Side-chain replacements in a nanobody designed against an archaeal tRNA-binding protein

The target is a tRNA-binding protein from a Nitrososphaerota archaeon.

Target sequence: MSLSFAEFAKVEMRVGKIVEIDDIPQARNPMYKLKIDLGPLGVKQCVGGVKSHYTRTQLLGRQVVVVVNLQPKSVAGVTSECMMLAAFDEKDIALLTPDREMPLGTKVA

Starting nanobody, numbered sequentially along the chain: QLQLVESGGGLVQAGGSMRLSCAASRNVGDYVVGWHRQAPGKQRELVAKILLTSTDYADSVKGRFTISRDNTKNTVYLQMNSLKVEDTAVYYCAALDEFIFSRYWGQGTQVTVSS

Predicted complex (target, then binder):
Amino acid sequence: MSLSFAEFAKVEMRVGKIVEIDDIPQARNPMYKLKIDLGPLGVKQCVGGVKSHYTRTQLLGRQVVVVVNLQPKSVAGVTSECMMLAAFDEKDIALLTPDREMPLGTKVA
Amino acid sequence: QLQLVESGGGLVQAGGSMRLSCAASRNVGDYVVGWHRQAPGKQRELVAKILLTSTDYADSVKGRFTISRDNTKNTVYLQMNSLKVEDTAVYYCAALDEFIFSRYWGQGTQVTVSS
């Protein structure tokens, strides 16, 4: 079954930048609590299971593509307010980023 | 945090059948739930996975194994038919939360297929 453009258009994706990174000591899985600066949309907290694949140095200041209009989810007692987009398989994960630096909050389609 | 408990393993003769169950501590309808197995001295391998109505199987088990789920019981099943000695392994249930790219594992259940 194909997806209509109207259905796709409901997903709101924006460019953000990772500006803070914290451990989640109570989490059983390797994950980070991230603060993502979305420019005019403000800062959102996001949980990402990328700790085994990225160092803090690789993440801090990185631009990411983020879905901003998903219902928030509680993960190990931490609220995740957005979802970072990534390509992933059984062995690896690669966060999506613009191929050039873009203004924060820029729409992605 | 999501907990997964496998059951239904044990000893079975080659050619036999067995059904494994994976009970989740909450609804996993929006998780990618799968079964992996690890034979002694081997790497863990994906056997089958399910997301919504979509299923996928390793070539080595296609036509013999069936993954299914009952969301009212928060349970995922692996029906294993025409079992071979090579199917002997610890079978692990896993659930992938794609929202955060994190995978949760059960403790595993032993399946032993005797000739």

All structures and changes in binding described here are computed predictions, unconfirmed by measurement.

Trial 1. The S102V variant is predicted to bind about as tightly as the parent, the best design so far and here the starting nanobody. In the binder's CDR3, Ser102 donates or accepts a hydrogen bond at target Asn29. Valine instead rests against target Asn29 and Met31, while binder Ile100 loses touch with Met31. Nonpolar contact appears to offset the lost bond, and the parent is retained.

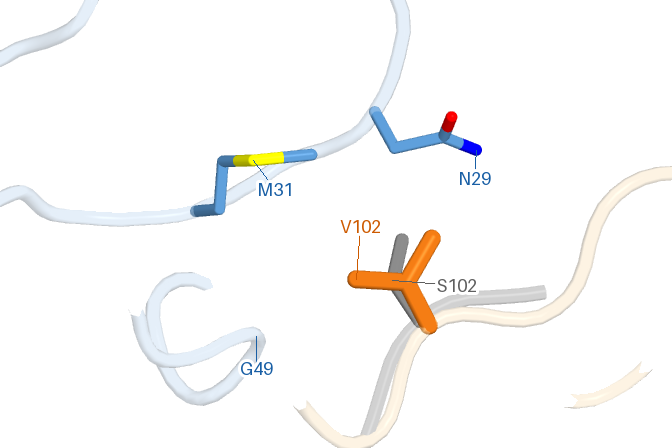
S102V beside target Asn29, Met31 and Gly49, with the old side chain gray, the new one orange and target residues blue. In every panel, a dashed line is a polar contact in that particular model; the text follows the consensus of the predictions, so the two can differ.

Trial 2. With S102E, predicted binding drops. Glutamate keeps the hydrogen bond to target Asn29 and lies against Asn29 and Met31, and binder Phe101 reaches target Leu85. However, binder Ile100 and Tyr104 lose their contacts with Met31 and Asn29, respectively. A longer, charged side chain may unsettle its neighbors here, and serine stays.

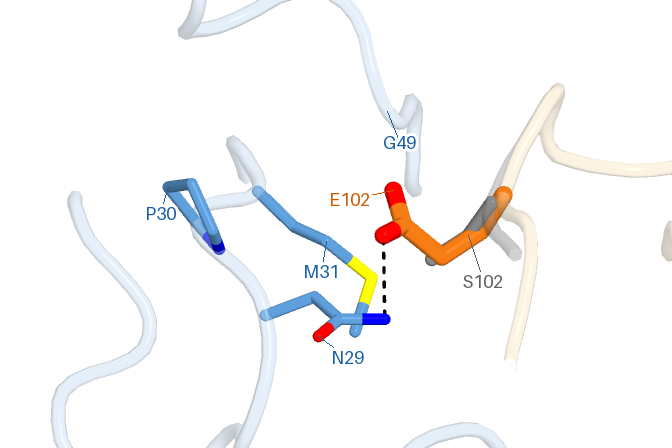
S102E with target Asn29, Pro30, Met31 and Gly49.

Trial 3. Together, D97E, F101R and Y104F are flagged for a large predicted loss of affinity. In the parent, Asp97 forms a salt bridge with target Lys73, Tyr104 leans on target Asn29, and Phe101 sits among target Met84, Ala86, Phe88 and Ile93. The variant cannot be placed reliably on the target, so its contacts are unknown. Putting a charged arginine on that hydrophobic patch is a plausible cause, but no replacement is tested alone. All three are discarded.

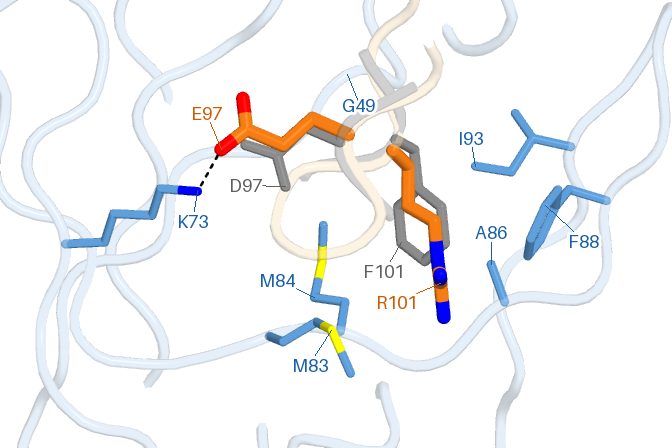
F101R and D97E, with target residues including Lys73, Met84, Phe88 and Ile93.

Trial 4. Y31F is expected to leave binding about as it is. This CDR1 ring only grazes target Lys73, with or without its hydroxyl. Binder Asp30 gains a salt bridge to Lys73 with no evident net benefit, and tyrosine is kept.

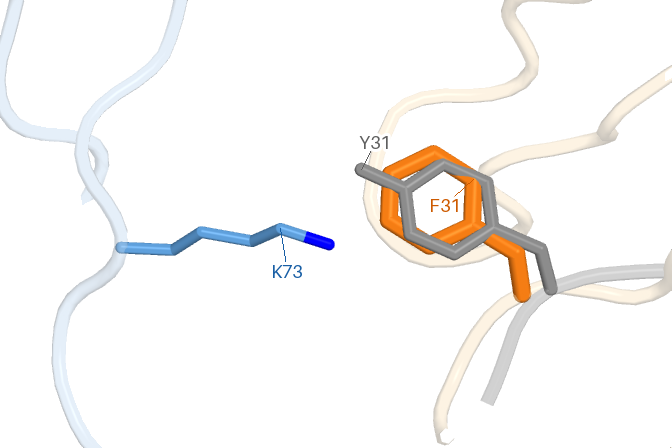
Y31F with target Lys73.

Trial 5. The modelled complex with the S102N variant is less tight than the parent's. Asparagine touches target Asn29 but does not reproduce serine's hydrogen bond. Binder Gln1 also parts from target Ala76, and binder Ile100 from target Met31. Unlike valine, asparagine makes no Met31 contact in return, which may explain the difference. It is not adopted.

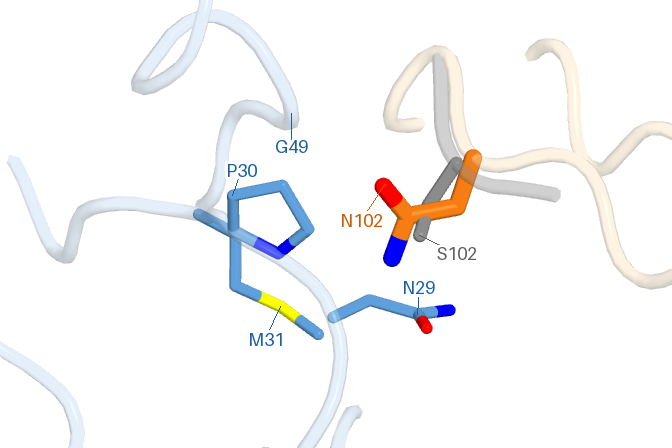
S102N with target Asn29, Pro30, Met31 and Gly49.

Trial 6. Given I100V, computed binding stays level. The shorter side chain no longer reaches target Met31, but it still meets target Val47 and Val75, and the main-chain hydrogen bond to target Gly49 survives. These shared contacts seem to matter more than isoleucine's extra carbon. The parent is unchanged.

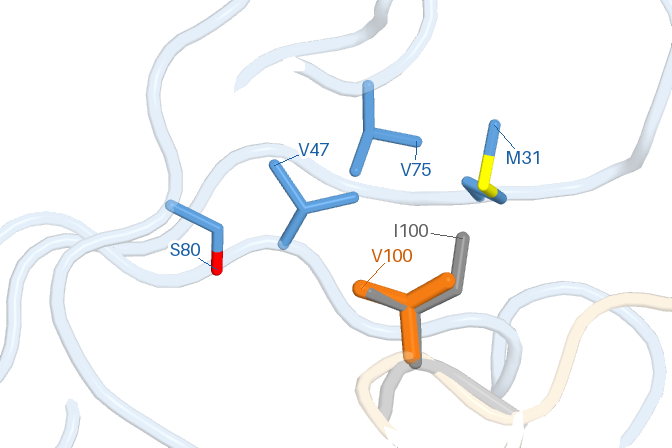
I100V with target Met31, Val47, Val75 and Ser80.

Trial 7. The prediction for F101I points to little or no change in affinity. Isoleucine holds on to target Phe88 and Ile93 while giving up Met84 and Ala86. The patch apparently accepts an aliphatic side chain in place of a ring, though with nothing gained, phenylalanine remains.

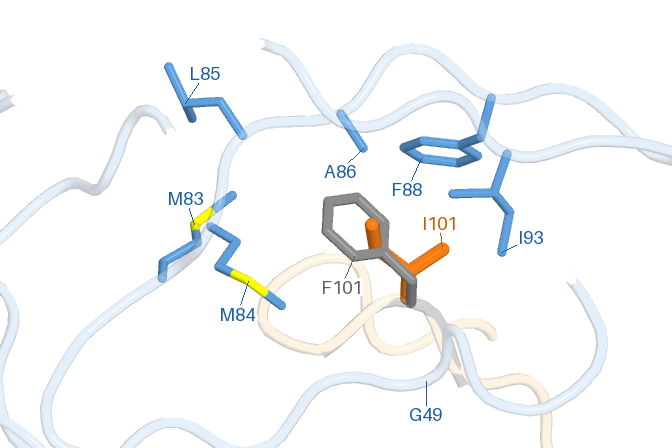
F101I with target residues including Met84, Ala86, Phe88 and Ile93.

Trial 8. D97Q, E98Y and Y104M are jointly expected to weaken binding. Neutral Gln97 loses the salt bridge to target Lys73, only brushing it and Val75. Tyr98 adds target Met83 to the existing Phe88 contact, and Met104 stays against target Asn29. Elsewhere, binder Asp30 pairs with Lys73, and binder Leu46 and Lys49 engage target Glu90. Against these gains, binder Ser102 loses its hydrogen bond, and binder Gln1 and Phe101 leave target Ala76 and Met84, respectively. The lost polar bonds may outweigh the additions, but the replacements cannot be judged separately, and none is kept.

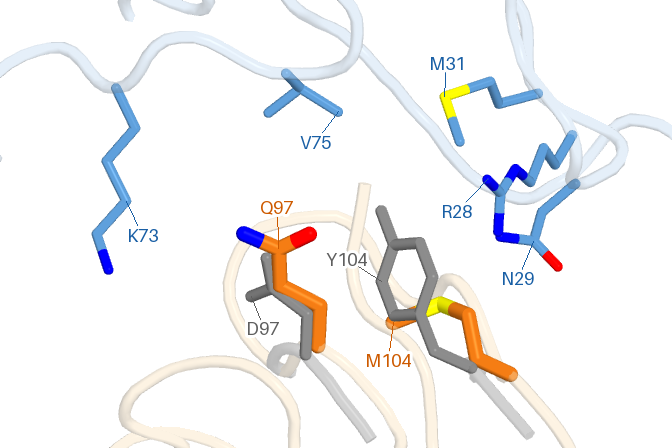
Y104M and D97Q, with target residues including Asn29, Lys73 and Val75.

Trial 9. The variant carrying Y31F, S102N and Y104W is predicted to hold the target less tightly than the parent does. Phe31 again skims target Lys73 as binder Asp30 gains a salt bridge to it, and Trp104 takes over tyrosine's contact with target Asn29. Asn102 again touches Asn29 without the hydrogen bond. Since S102N is unfavorable alone and Y31F neutral, asparagine could account for the result, leaving tryptophan's effect unresolved. The parent stands.

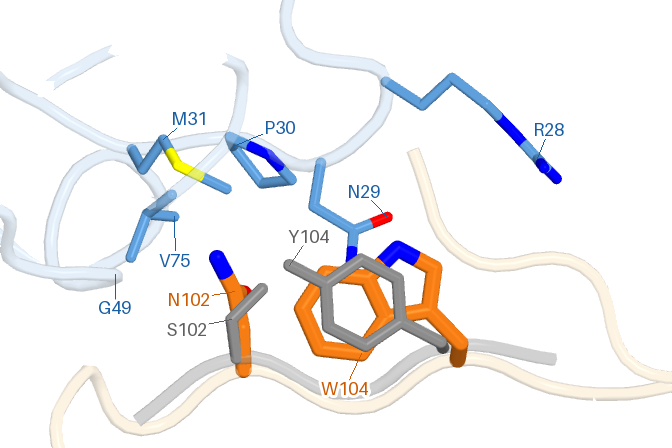
S102N and Y104W, with target residues including Arg28, Asn29 and Met31.

Trial 10. With F99M, predicted binding rises. Both side chains lie against target Leu70, Lys73 and Ser80, but methionine contacts target Met83 where phenylalanine contacts Cys82. A flexible, unbranched chain may follow this surface better than a rigid ring while remaining hydrophobic. This variant becomes the parent.

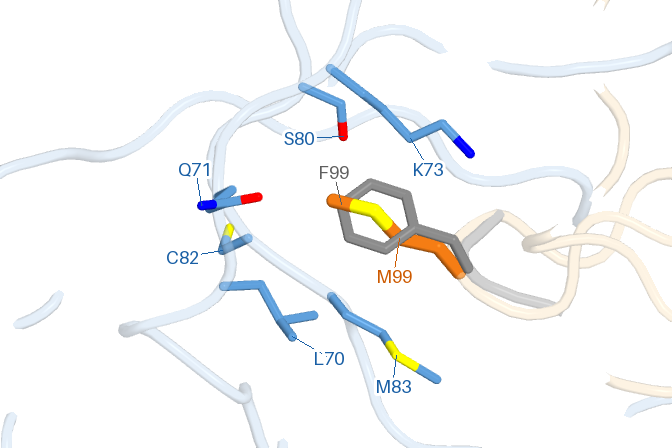
F99M with target residues including Leu70, Lys73, Ser80, Cys82 and Met83.

Trial 11. The combination of E98R, F101L and S102V is flagged for a predicted gain in affinity. Arg98 keeps the contact with target Phe88 despite the reversed charge. Leu101 retains target Ala86 and Ile93, leaves Met84 and Phe88, and adds Gly49, while Val102 trades serine's hydrogen bond for contact with target Asn29 and Met31. Binder Val32 now meets Phe88, and framework residues His36 and Leu46 meet target Glu90. Binder Arg103 loses its salt bridge to Glu90 and its main-chain bond to Asn29, and binder Leu2 its bond to target Arg28. The binder may be settling into a better overall fit, with the credit belonging to the set. All three are carried forward with Met99.

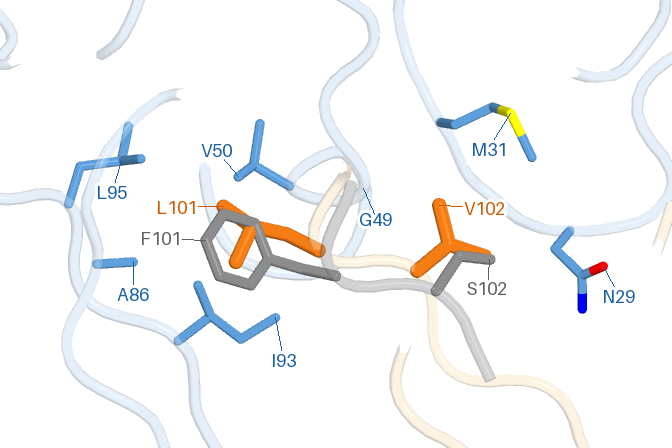
F101L and S102V, with target residues including Asn29, Met31, Gly49, Ala86 and Ile93.

Trial 12. K49I, L101N and V102I are expected to weaken binding greatly. In the parent, Lys49 of CDR2 forms a salt bridge with target Glu90, whereas Ile49 finds no lasting partner. Polar Asn101 keeps only target Ile93, and Ile102 spreads beyond target Asn29 and Met31 to Pro30 and Gly49. Binder Gln1 loses contacts along target Gln26 to Arg28, although binder Gln43 gains a hydrogen bond to target Lys91. Losing both a charge pair and hydrophobic cover could explain the size of the fall. The set is rejected.

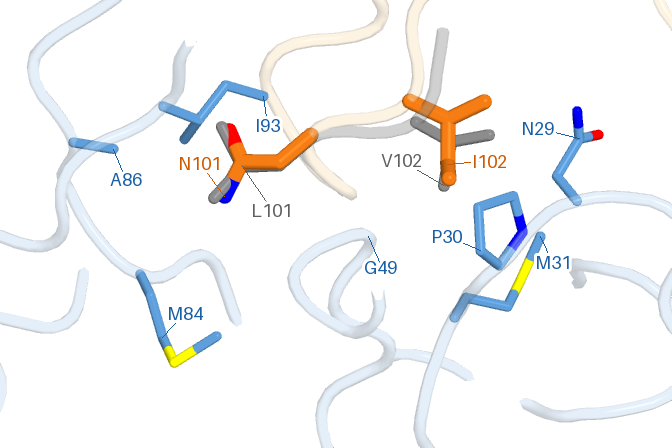
L101N and V102I, with target residues including Asn29, Met31, Gly49 and Ile93.

Trial 13. On the present parent, I100V gives a modelled complex of about equal tightness. Valine preserves the contacts with target Val47 and Val75 and the main-chain bond to target Gly49. As in trial 6, either branched hydrophobic residue seems sufficient, and isoleucine stays.

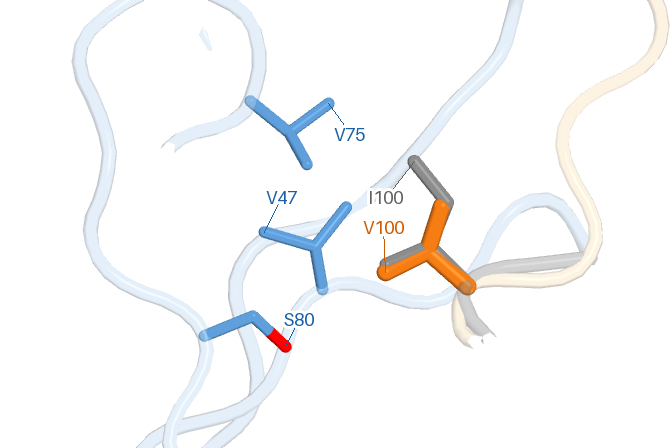
I100V with target Val47, Val75 and Ser80.

Trial 14. Given Y104H, computed binding falls. Tyrosine rests against target Asn29, which the smaller, more polar histidine scarcely reaches. Binder Gln1 also loses its hydrogen bonds to the backbone of target Gln26 and Arg28, and its contact with Ala27. Tyrosine may therefore help seat the binder along this target loop, and it is retained.

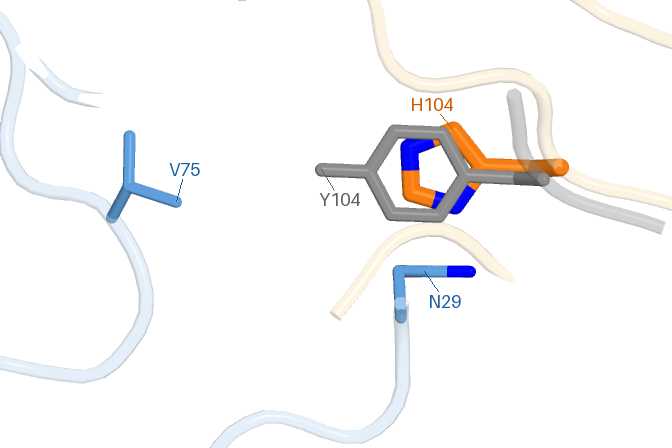
Y104H with target Asn29 and Val75.

Trial 15. For L96F, the prediction signals a gain in affinity. Leucine at this CDR3 position contacts target Phe88, and phenylalanine extends to target Ile93 as well. Binder Arg103 also recovers its main-chain hydrogen bond to target Asn29. The larger ring probably covers more of the hydrophobic face of the target's strands, and the variant becomes the parent.

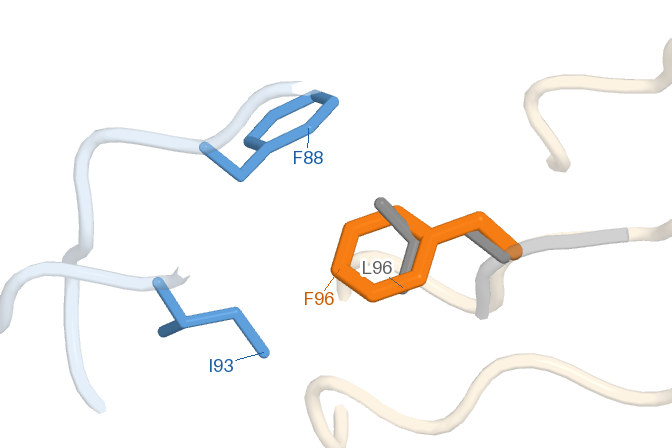
L96F with target Phe88 and Ile93.

Trial 16. I100E, L101F and Y104V are expected to weaken binding severely. Glu100 keeps the bond to target Gly49 and the contact with Val75, and even forms a salt bridge with target Lys73, but it loses Val47. Phe101 adds target Met84 to leucine's contacts. Val104 no longer holds target Asn29, and binder Gln1 again loses part of its grip on target Gln26 to Arg28. A charge at a nonpolar site and a shortened residue 104 are both plausible causes, though neither is isolated. The parent is kept.

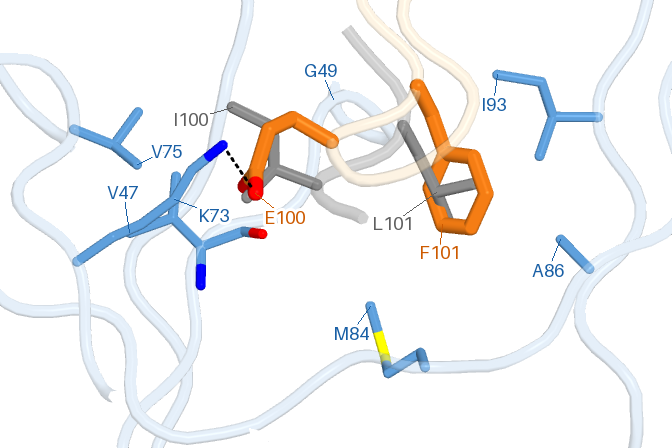
L101F and I100E, with target residues including Val47, Lys73, Val75, Met84 and Ile93.

Trial 17. The L101I variant is predicted to bind less tightly than the parent. Isoleucine keeps target Gly49 and Ile93, exchanges Ala86 for Val50 and Met84, and adds a main-chain hydrogen bond with Gly49. The backbone of binder Gln1 loses its bond to target Arg28. These contacts do not clearly explain the decline, although branching nearer the backbone may fit less well than leucine's shape. Leucine remains.

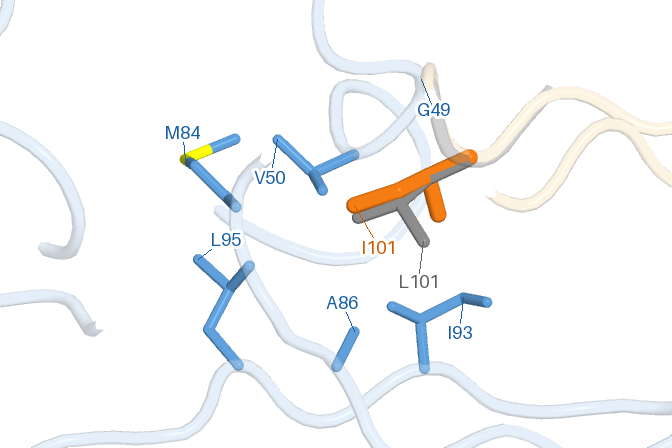
L101I with target residues including Gly49, Val50, Met84, Ala86 and Ile93.

The best design overall comes from trial 15 and carries L96F, E98R, F99M, F101L and S102V. It is predicted to bind far better than the starting nanobody, and its interface is modelled with confidence.

Final sequence: QLQLVESGGGLVQAGGSMRLSCAASRNVGDYVVGWHRQAPGKQRELVAKILLTSTDYADSVKGRFTISRDNTKNTVYLQMNSLKVEDTAVYYCAAFDRMILVRYWGQGTQVTVSS

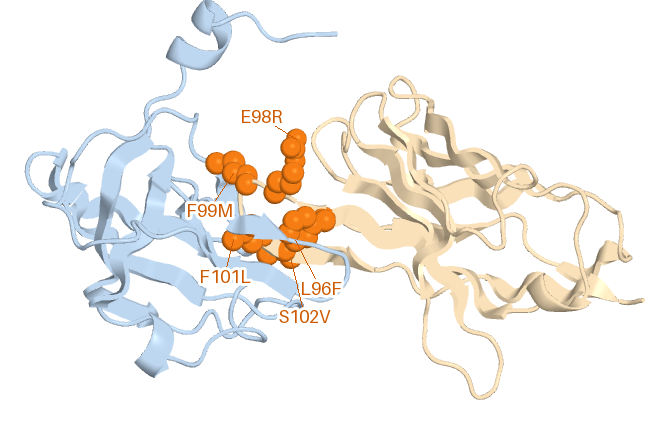
The final complex, with the target pale blue, the binder pale orange and side chains that differ from the start as orange spheres.

Against this target, the predictions favor a CDR3 whose hydrophobic side chains match the local shape. They prefer phenylalanine at binder position 96, over target Phe88 and Ile93, and methionine at 99, beside target Leu70, Lys73 and Met83, each supported by a single replacement. Position 100 takes isoleucine or valine against target Val47 and Val75, with its backbone bonded to Gly49. Leucine outperforms isoleucine at 101, on target Ala86 and Ile93, although its advantage over phenylalanine appears only alongside other replacements, as does any benefit of Arg98 or Val102. Near target Asn29, a small serine or valine suits position 102, and tyrosine suits 104.

Around this core, the favored design has salt bridges from binder Asp97 to target Lys73 and from binder Lys49 to target Glu90, with binder Gln1 lying along target Gln26 to Arg28. The predictions argue against glutamate or asparagine at 102 and histidine at 104. On the weaker evidence of combined replacements, they also disfavor charged or polar residues at 100 and 101, a short side chain at 104, and removal of either salt bridge, even when new contacts appear in exchange.